User: The target is the ribosomal silencing factor RsfS from Coxiellaceae: MLETAALRDLALKVLDDNKAIDIKDIDVTSLTNVTDRMVVCSATSTRHANALADKLVRAMRDQGIRPLGIEGEEQGEWILVDLVNIVVHIMLPSARQFYDLEKLWRTTEQFRKEHEN

The starting nanobody, numbered sequentially, is: EVQLVESGGGLVQPGGSLRLSCTTSTSIRRIPIMGWYRQAPGKQRELVASILLGVFEIYADSMKGRFTISRDNARNTVFLEMNNLTTEDTAVYYCNAKIRDSSGRLLEYWGQGTQVTVSS

Expert: All structures and binding outcomes here are computer predictions, not measurements.

User: What do the nanobody mutations L52I, F56R and L106P do in the first trial?

Expert: Predicted binding is weaker. In CDR2, Leu52 originally touches target Trp78, while Phe56 lies against a patch including target Val34, Leu80 and Val87. The variant has no reliable pose, but a charged arginine plausibly suits that greasy patch poorly.

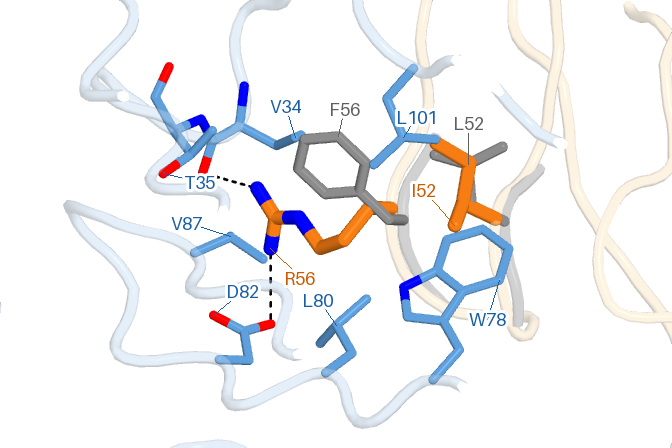
F56R and L52I near target Val34, Trp78 and Leu80, with old side chains gray, new ones orange and target residues blue. Only one of the repeated predictions is pictured each time, with dashes for its possible hydrogen bonds; a bond that most other predictions lack is treated as absent in the text.

User: What about I33Y, R100K and L106I?

Expert: They weaken predicted binding. In the parent sequence, CDR1's Ile33 touches target Trp78 and Tyr99, while in CDR3, Arg100 pairs with target Glu77 and Leu106 meets target Phe98. Tyrosine may be too bulky, though the new contacts are uncertain.

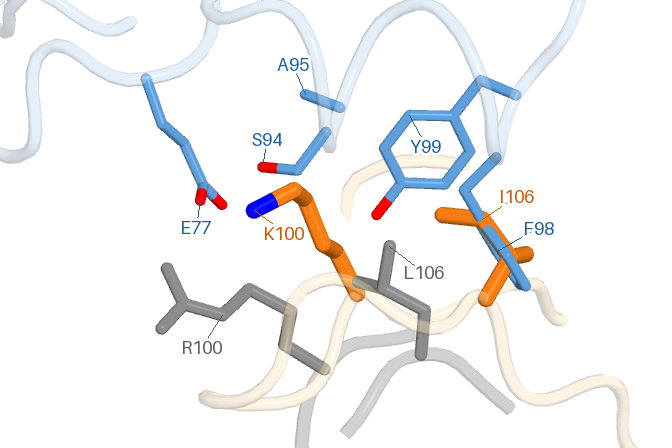
R100K and L106I, overlaid on the parent pose near target Glu77 and Phe98.

User: And I58W, K98W and L106V?

Expert: Binding is predicted to be weaker, with no dependable pose. Binder Ile58 normally rests against target Leu31 and Trp105, and binder Lys98 against target Phe98 and Tyr99. Large tryptophans could crowd either site.

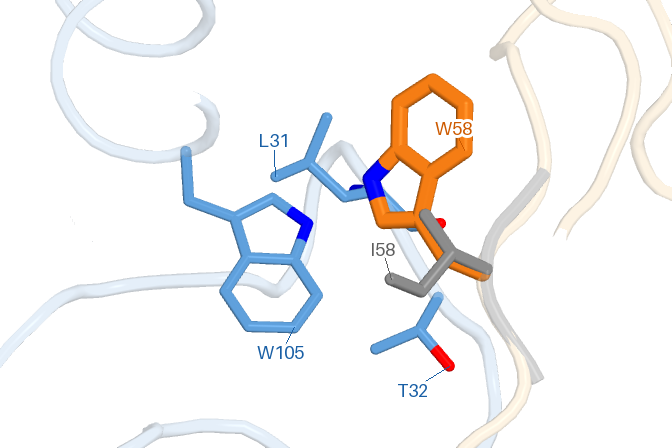
I58W, overlaid on the parent pose near target Leu31 and Trp105.

User: How do F56S, K98D and L106N fare?

Expert: Predicted binding weakens. The variant cannot be placed reliably, but these short, polar side chains probably offer too little nonpolar surface to cover target Leu80, Val87 and Phe98.

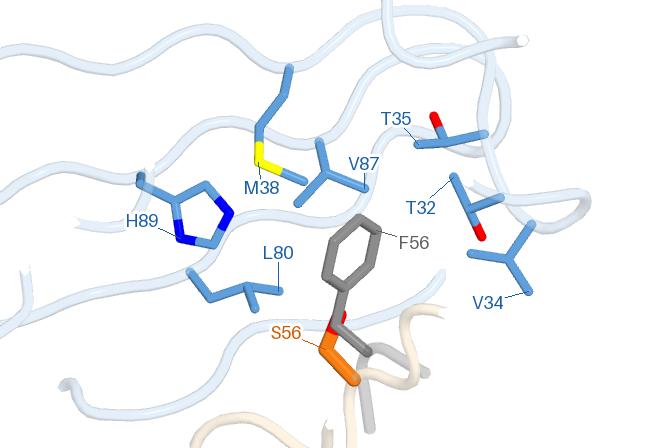
F56S near target Val34, Leu80 and Val87.

User: What happens with F56L, Y59S and L107F?

Expert: The prediction is weaker binding. Besides replacing the Phe56 ring, this changes binder Tyr59, which hydrogen-bonds backbone to backbone with target Leu31, and binder Leu107, which only grazes target Phe98. Without a trustworthy pose, the cause is unclear.

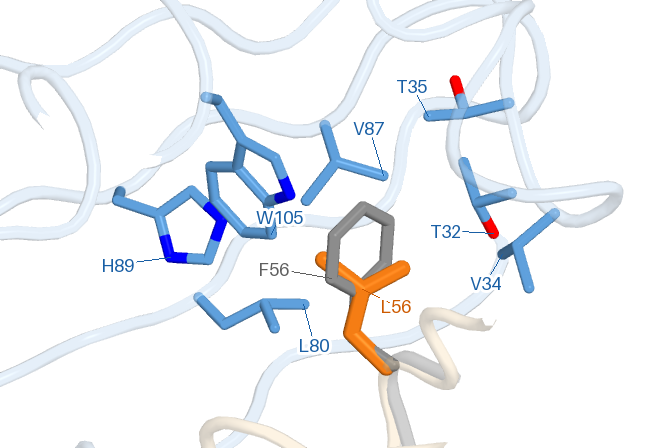
F56L, overlaid on the parent pose near target Val34 and Val87.

User: And L53G, F56L and E57P, all in CDR2?

Expert: Predicted binding is again weaker, and the pose is unresolved. The parent's Leu53 lies against target Glu71, Trp78 and Leu80, and its Glu57 backbone bonds to target Thr32. Glycine removes the side chain at 53, one possible cause.

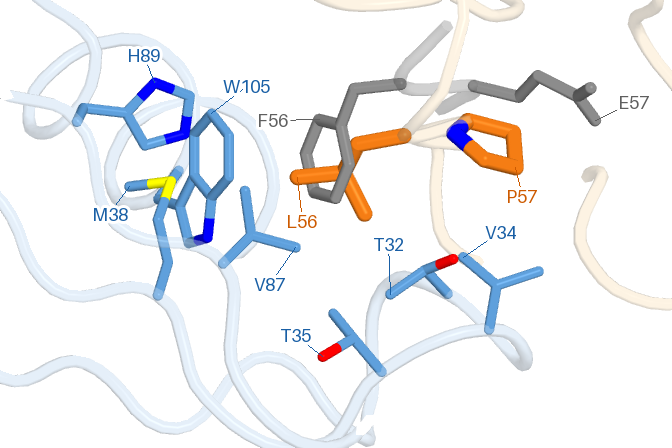
F56L and E57P near target Thr32, Val34 and Met38.

User: What do R30L, Y59I and R100N do?

Expert: They give weaker predicted binding, with no settled pose. Binder Arg30 has no steady partner, and Tyr59 bonds through its backbone. The clearest chemical loss is at 100, where neutral asparagine cannot form the salt bridge to target Glu77.

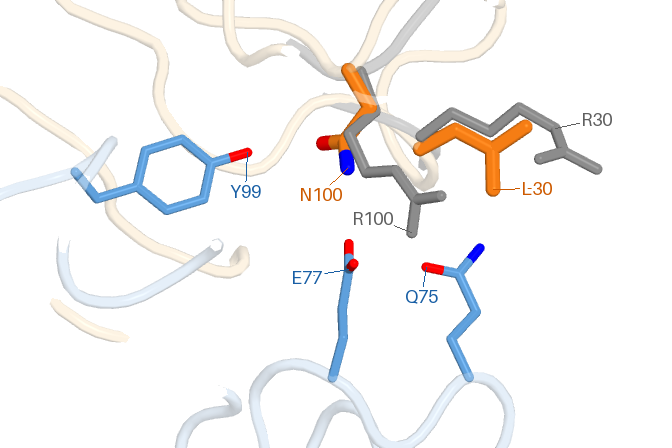
R100N and R30L, overlaid on the parent pose near target Gln75, Glu77 and Tyr99.

User: How about L53F, F56L and I99L?

Expert: Predicted binding is much stronger, and this becomes the parent sequence. Phe53 keeps leucine's partners and adds target Gly72, suggesting that a broad ring covers the surface beside target Trp78 more fully. Leu56 takes a smaller patch, target Val34 and Met38, while residue 99 still only brushes target Phe98 and Tyr99.

Elsewhere, binder Leu47, Ile58 and Leu106 gain contacts with target Leu104, Met38 and Tyr99, respectively. No mutation earns sole credit, and F56L also appears in two variants predicted to be weaker.

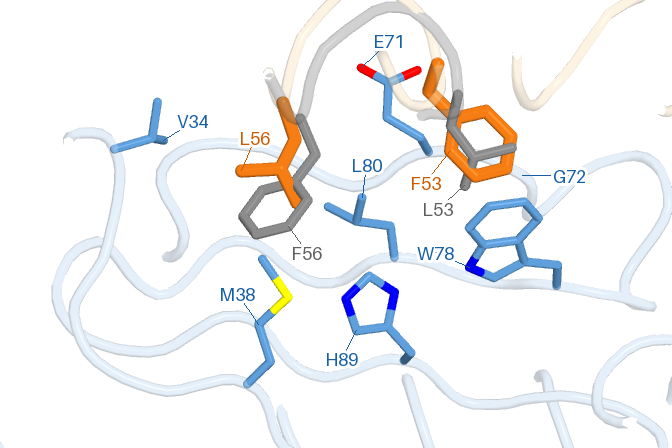
F56L and L53F near target Met38, Gly72 and Trp78.

User: What follows from L52M, E57P and L106Y?

Expert: Predicted binding is weaker than for the new parent sequence. Met52 keeps leucine's contacts, Pro57 adds target Val34, and Tyr106 gains hydrogen bonds to target Ser94 and Ala95. However, binder Leu56 loses target Val34 and Met38, and binder Ile58 also loses Met38, which may outweigh those gains.

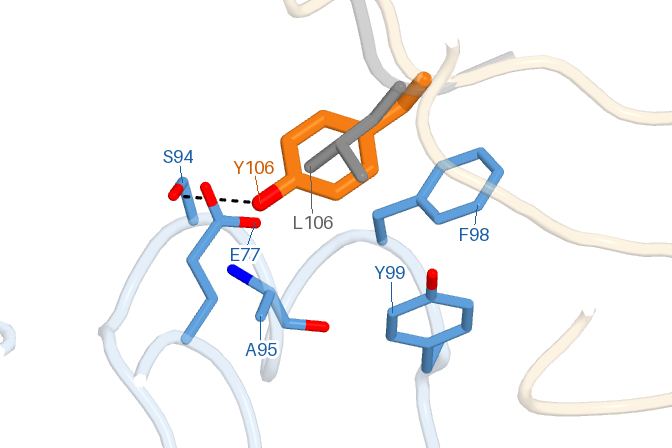
L106Y near target Ser94, Ala95 and Phe98.

User: And P32N, F53G and S103G?

Expert: Binding is predicted to be far weaker, with no credible pose. Binder Ser103 has no stable contact, but Pro32 and Phe53 both lean on target Trp78, so uncovering that ring is a likelier explanation.

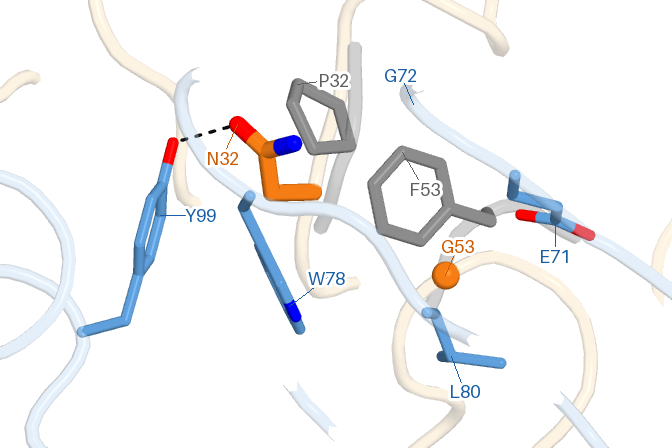
F53G and P32N near target Trp78, Leu80 and Tyr99.

User: What about P32A, L99R and L106K?

Expert: Predicted binding weakens sharply. Ala32 and Arg99 keep their predecessors' contacts, Lys106 loses target Tyr99, and binder Arg100 actually gains contacts. These shifts hardly explain so large a drop, although extra positive charge beside the target's aromatic rings may be costly.

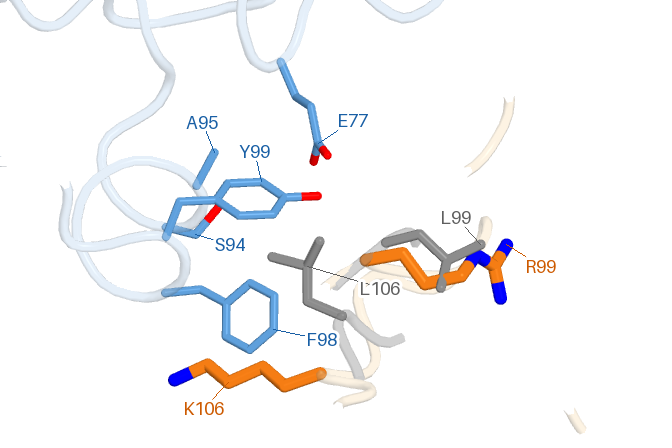
L106K and L99R near target Phe98 and Tyr99.

User: How do F53M, I58L and L106I compare?

Expert: They make predicted binding much weaker. Met53 loses target Gly72, Leu58 trades target Met38 for Thr32, and Ile106 loses target Tyr99, as does binder Lys98. All three replacements are hydrophobic, which suggests that shape matters as well as greasiness.

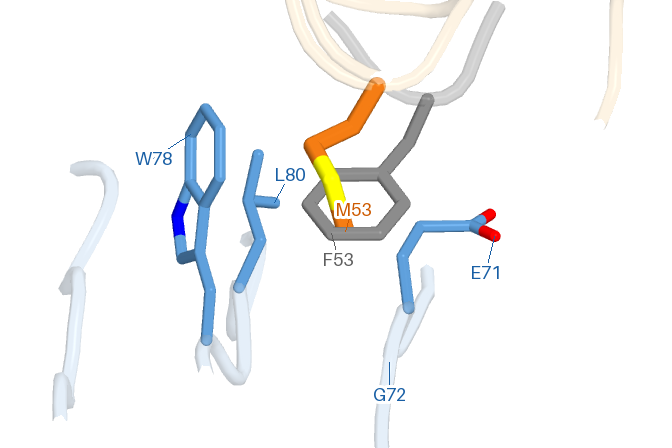
F53M near target Glu71, Gly72 and Trp78.

User: And P32F, L56V and R100Y?

Expert: Far weaker binding is predicted, and the pose is uncertain. Phe32 may crowd target Trp78 and Tyr99, the shorter Val56 may not reach target Met38, and Tyr100 has no charge to pair with target Glu77.

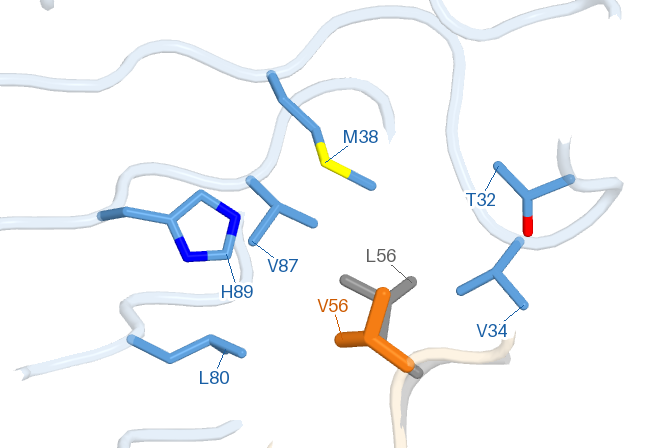
L56V, overlaid on the parent pose near target Val34 and Met38.

User: What do E57P, R105N and L106Y do?

Expert: Predicted binding is stronger, making this the parent sequence. Tyr106 retains leucine's contacts with target Phe98 and Tyr99 and adds hydrogen bonds to target Glu77, Ser94 and the Ala95 backbone. A ring tipped with a hydroxyl seems suited to this aromatic patch with its polar rim. Pro57 keeps the backbone bond to target Thr32 and adds Val34, while residue 105 has no steady contact before or after.

The earlier trial with E57P and L106Y carries L52M instead of R105N. Here binder Leu56 also loses target Val34, but keeps Met38 and gains Leu80 and Val87. Retaining Leu52, replacing Arg105 or both could account for the difference.

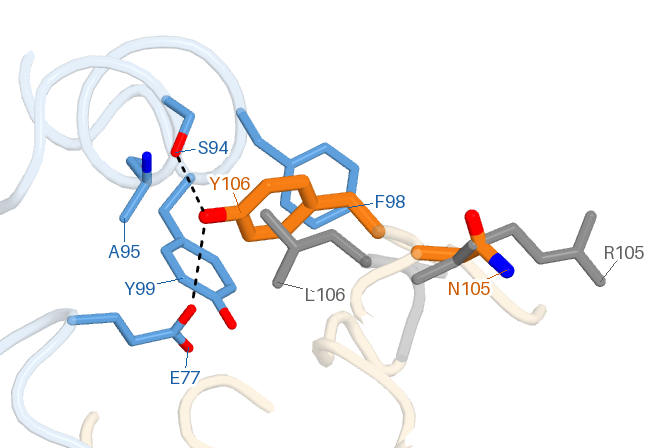
L106Y and R105N, with target Glu77, Ser94 and Phe98.

User: What about F53L, L99I and Y106F?

Expert: Predicted binding becomes much weaker. Phe106 keeps tyrosine's packing but, lacking the hydroxyl, loses its hydrogen bonds. Leu53 gives up target Gly72, Ile99 remains peripheral, and framework contacts with target Leu104 and Thr107 disappear. Any of these losses may contribute.

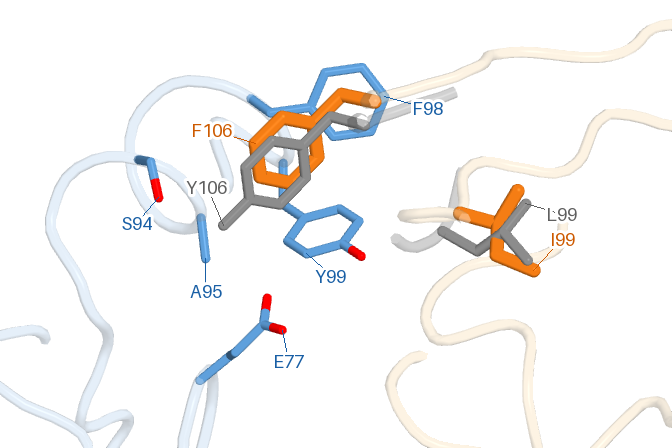
Y106F and L99I near target Ser94, Phe98 and Tyr99.

User: And F53M, R100E and Y106R?

Expert: The result is weaker predicted binding. Glu100 replaces the salt bridge with a like charge beside target Glu77, presumably repelling it. Met53 loses target Gly72, and Arg106 still reaches target Ser94 and Phe98 but not Glu77, Ala95 or Tyr99.

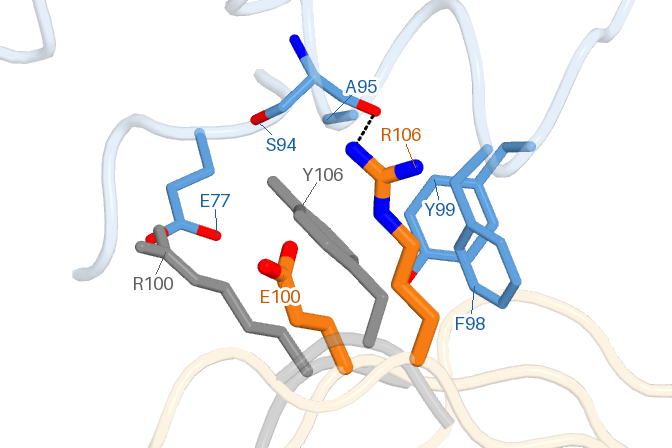
Y106R and R100E near target Glu77, Ser94 and Phe98.

User: How do I33E, F53V and Y106F fare?

Expert: Predicted binding is far weaker, with no clear pose. Glu33 would bring charge to target Trp78 and Tyr99, Val53 offers less surface than the ring, and Phe106 lacks the hydrogen-bonding hydroxyl. Each is a plausible cost.

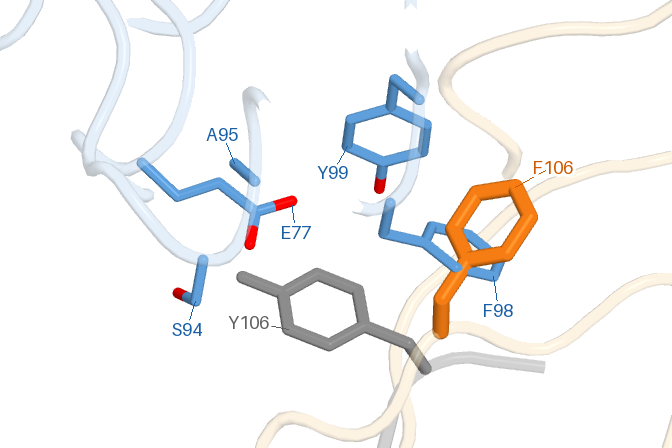
Y106F, overlaid on the parent pose near target Glu77 and Ser94.

User: What happens with F53Q, R100H and Y106T?

Expert: They weaken predicted binding greatly. Gln53 gains a hydrogen bond to the backbone of target Trp78, and His100 bonds to target Tyr99. Those additions apparently cannot compensate: the salt bridge and the contact with target Gly72 vanish, and Thr106 reaches only target Phe98.

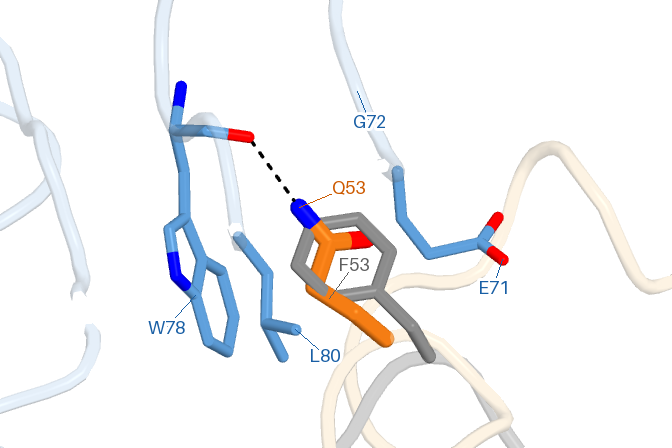
F53Q near target Gly72, Trp78 and Leu80.

User: Which design is best overall?

Expert: The one carrying L53F, F56L, E57P, I99L, R105N and L106Y, with much stronger predicted binding than the start: EVQLVESGGGLVQPGGSLRLSCTTSTSIRRIPIMGWYRQAPGKQRELVASILFGVLPIYADSMKGRFTISRDNARNTVFLEMNNLTTEDTAVYYCNAKLRDSSGNYLEYWGQGTQVTVSS

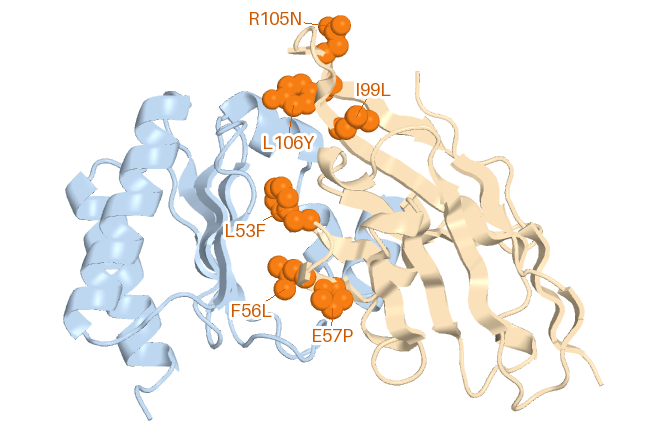
The final complex, with the target pale blue, the binder pale orange and mutated side chains as orange spheres.

User: What does this target want from a binder?

Expert: The predictions favor phenylalanine at binder position 53, covering target Gly72, Trp78 and Leu80, and tyrosine at 106, lying against target Phe98 and Tyr99 while hydrogen-bonding nearby. They also favor arginine at 100 opposite target Glu77.

Binder Pro32 and Ile33 provide compact nonpolar cover for target Trp78 and Tyr99, and binder Leu56 and Ile58 do the same for target Met38. The binder backbone at 57 and 59 bonds to target Thr32 and Leu31, with framework Asp61 and Lys64 adding further hydrogen bonds.

The predictions disfavor small or flexible replacements at 53, losing the charge at 100 or the tyrosine at 106, and adding charge or excess bulk at the compact nonpolar sites. Because every trial combines mutations, these preferences for individual positions remain inferences.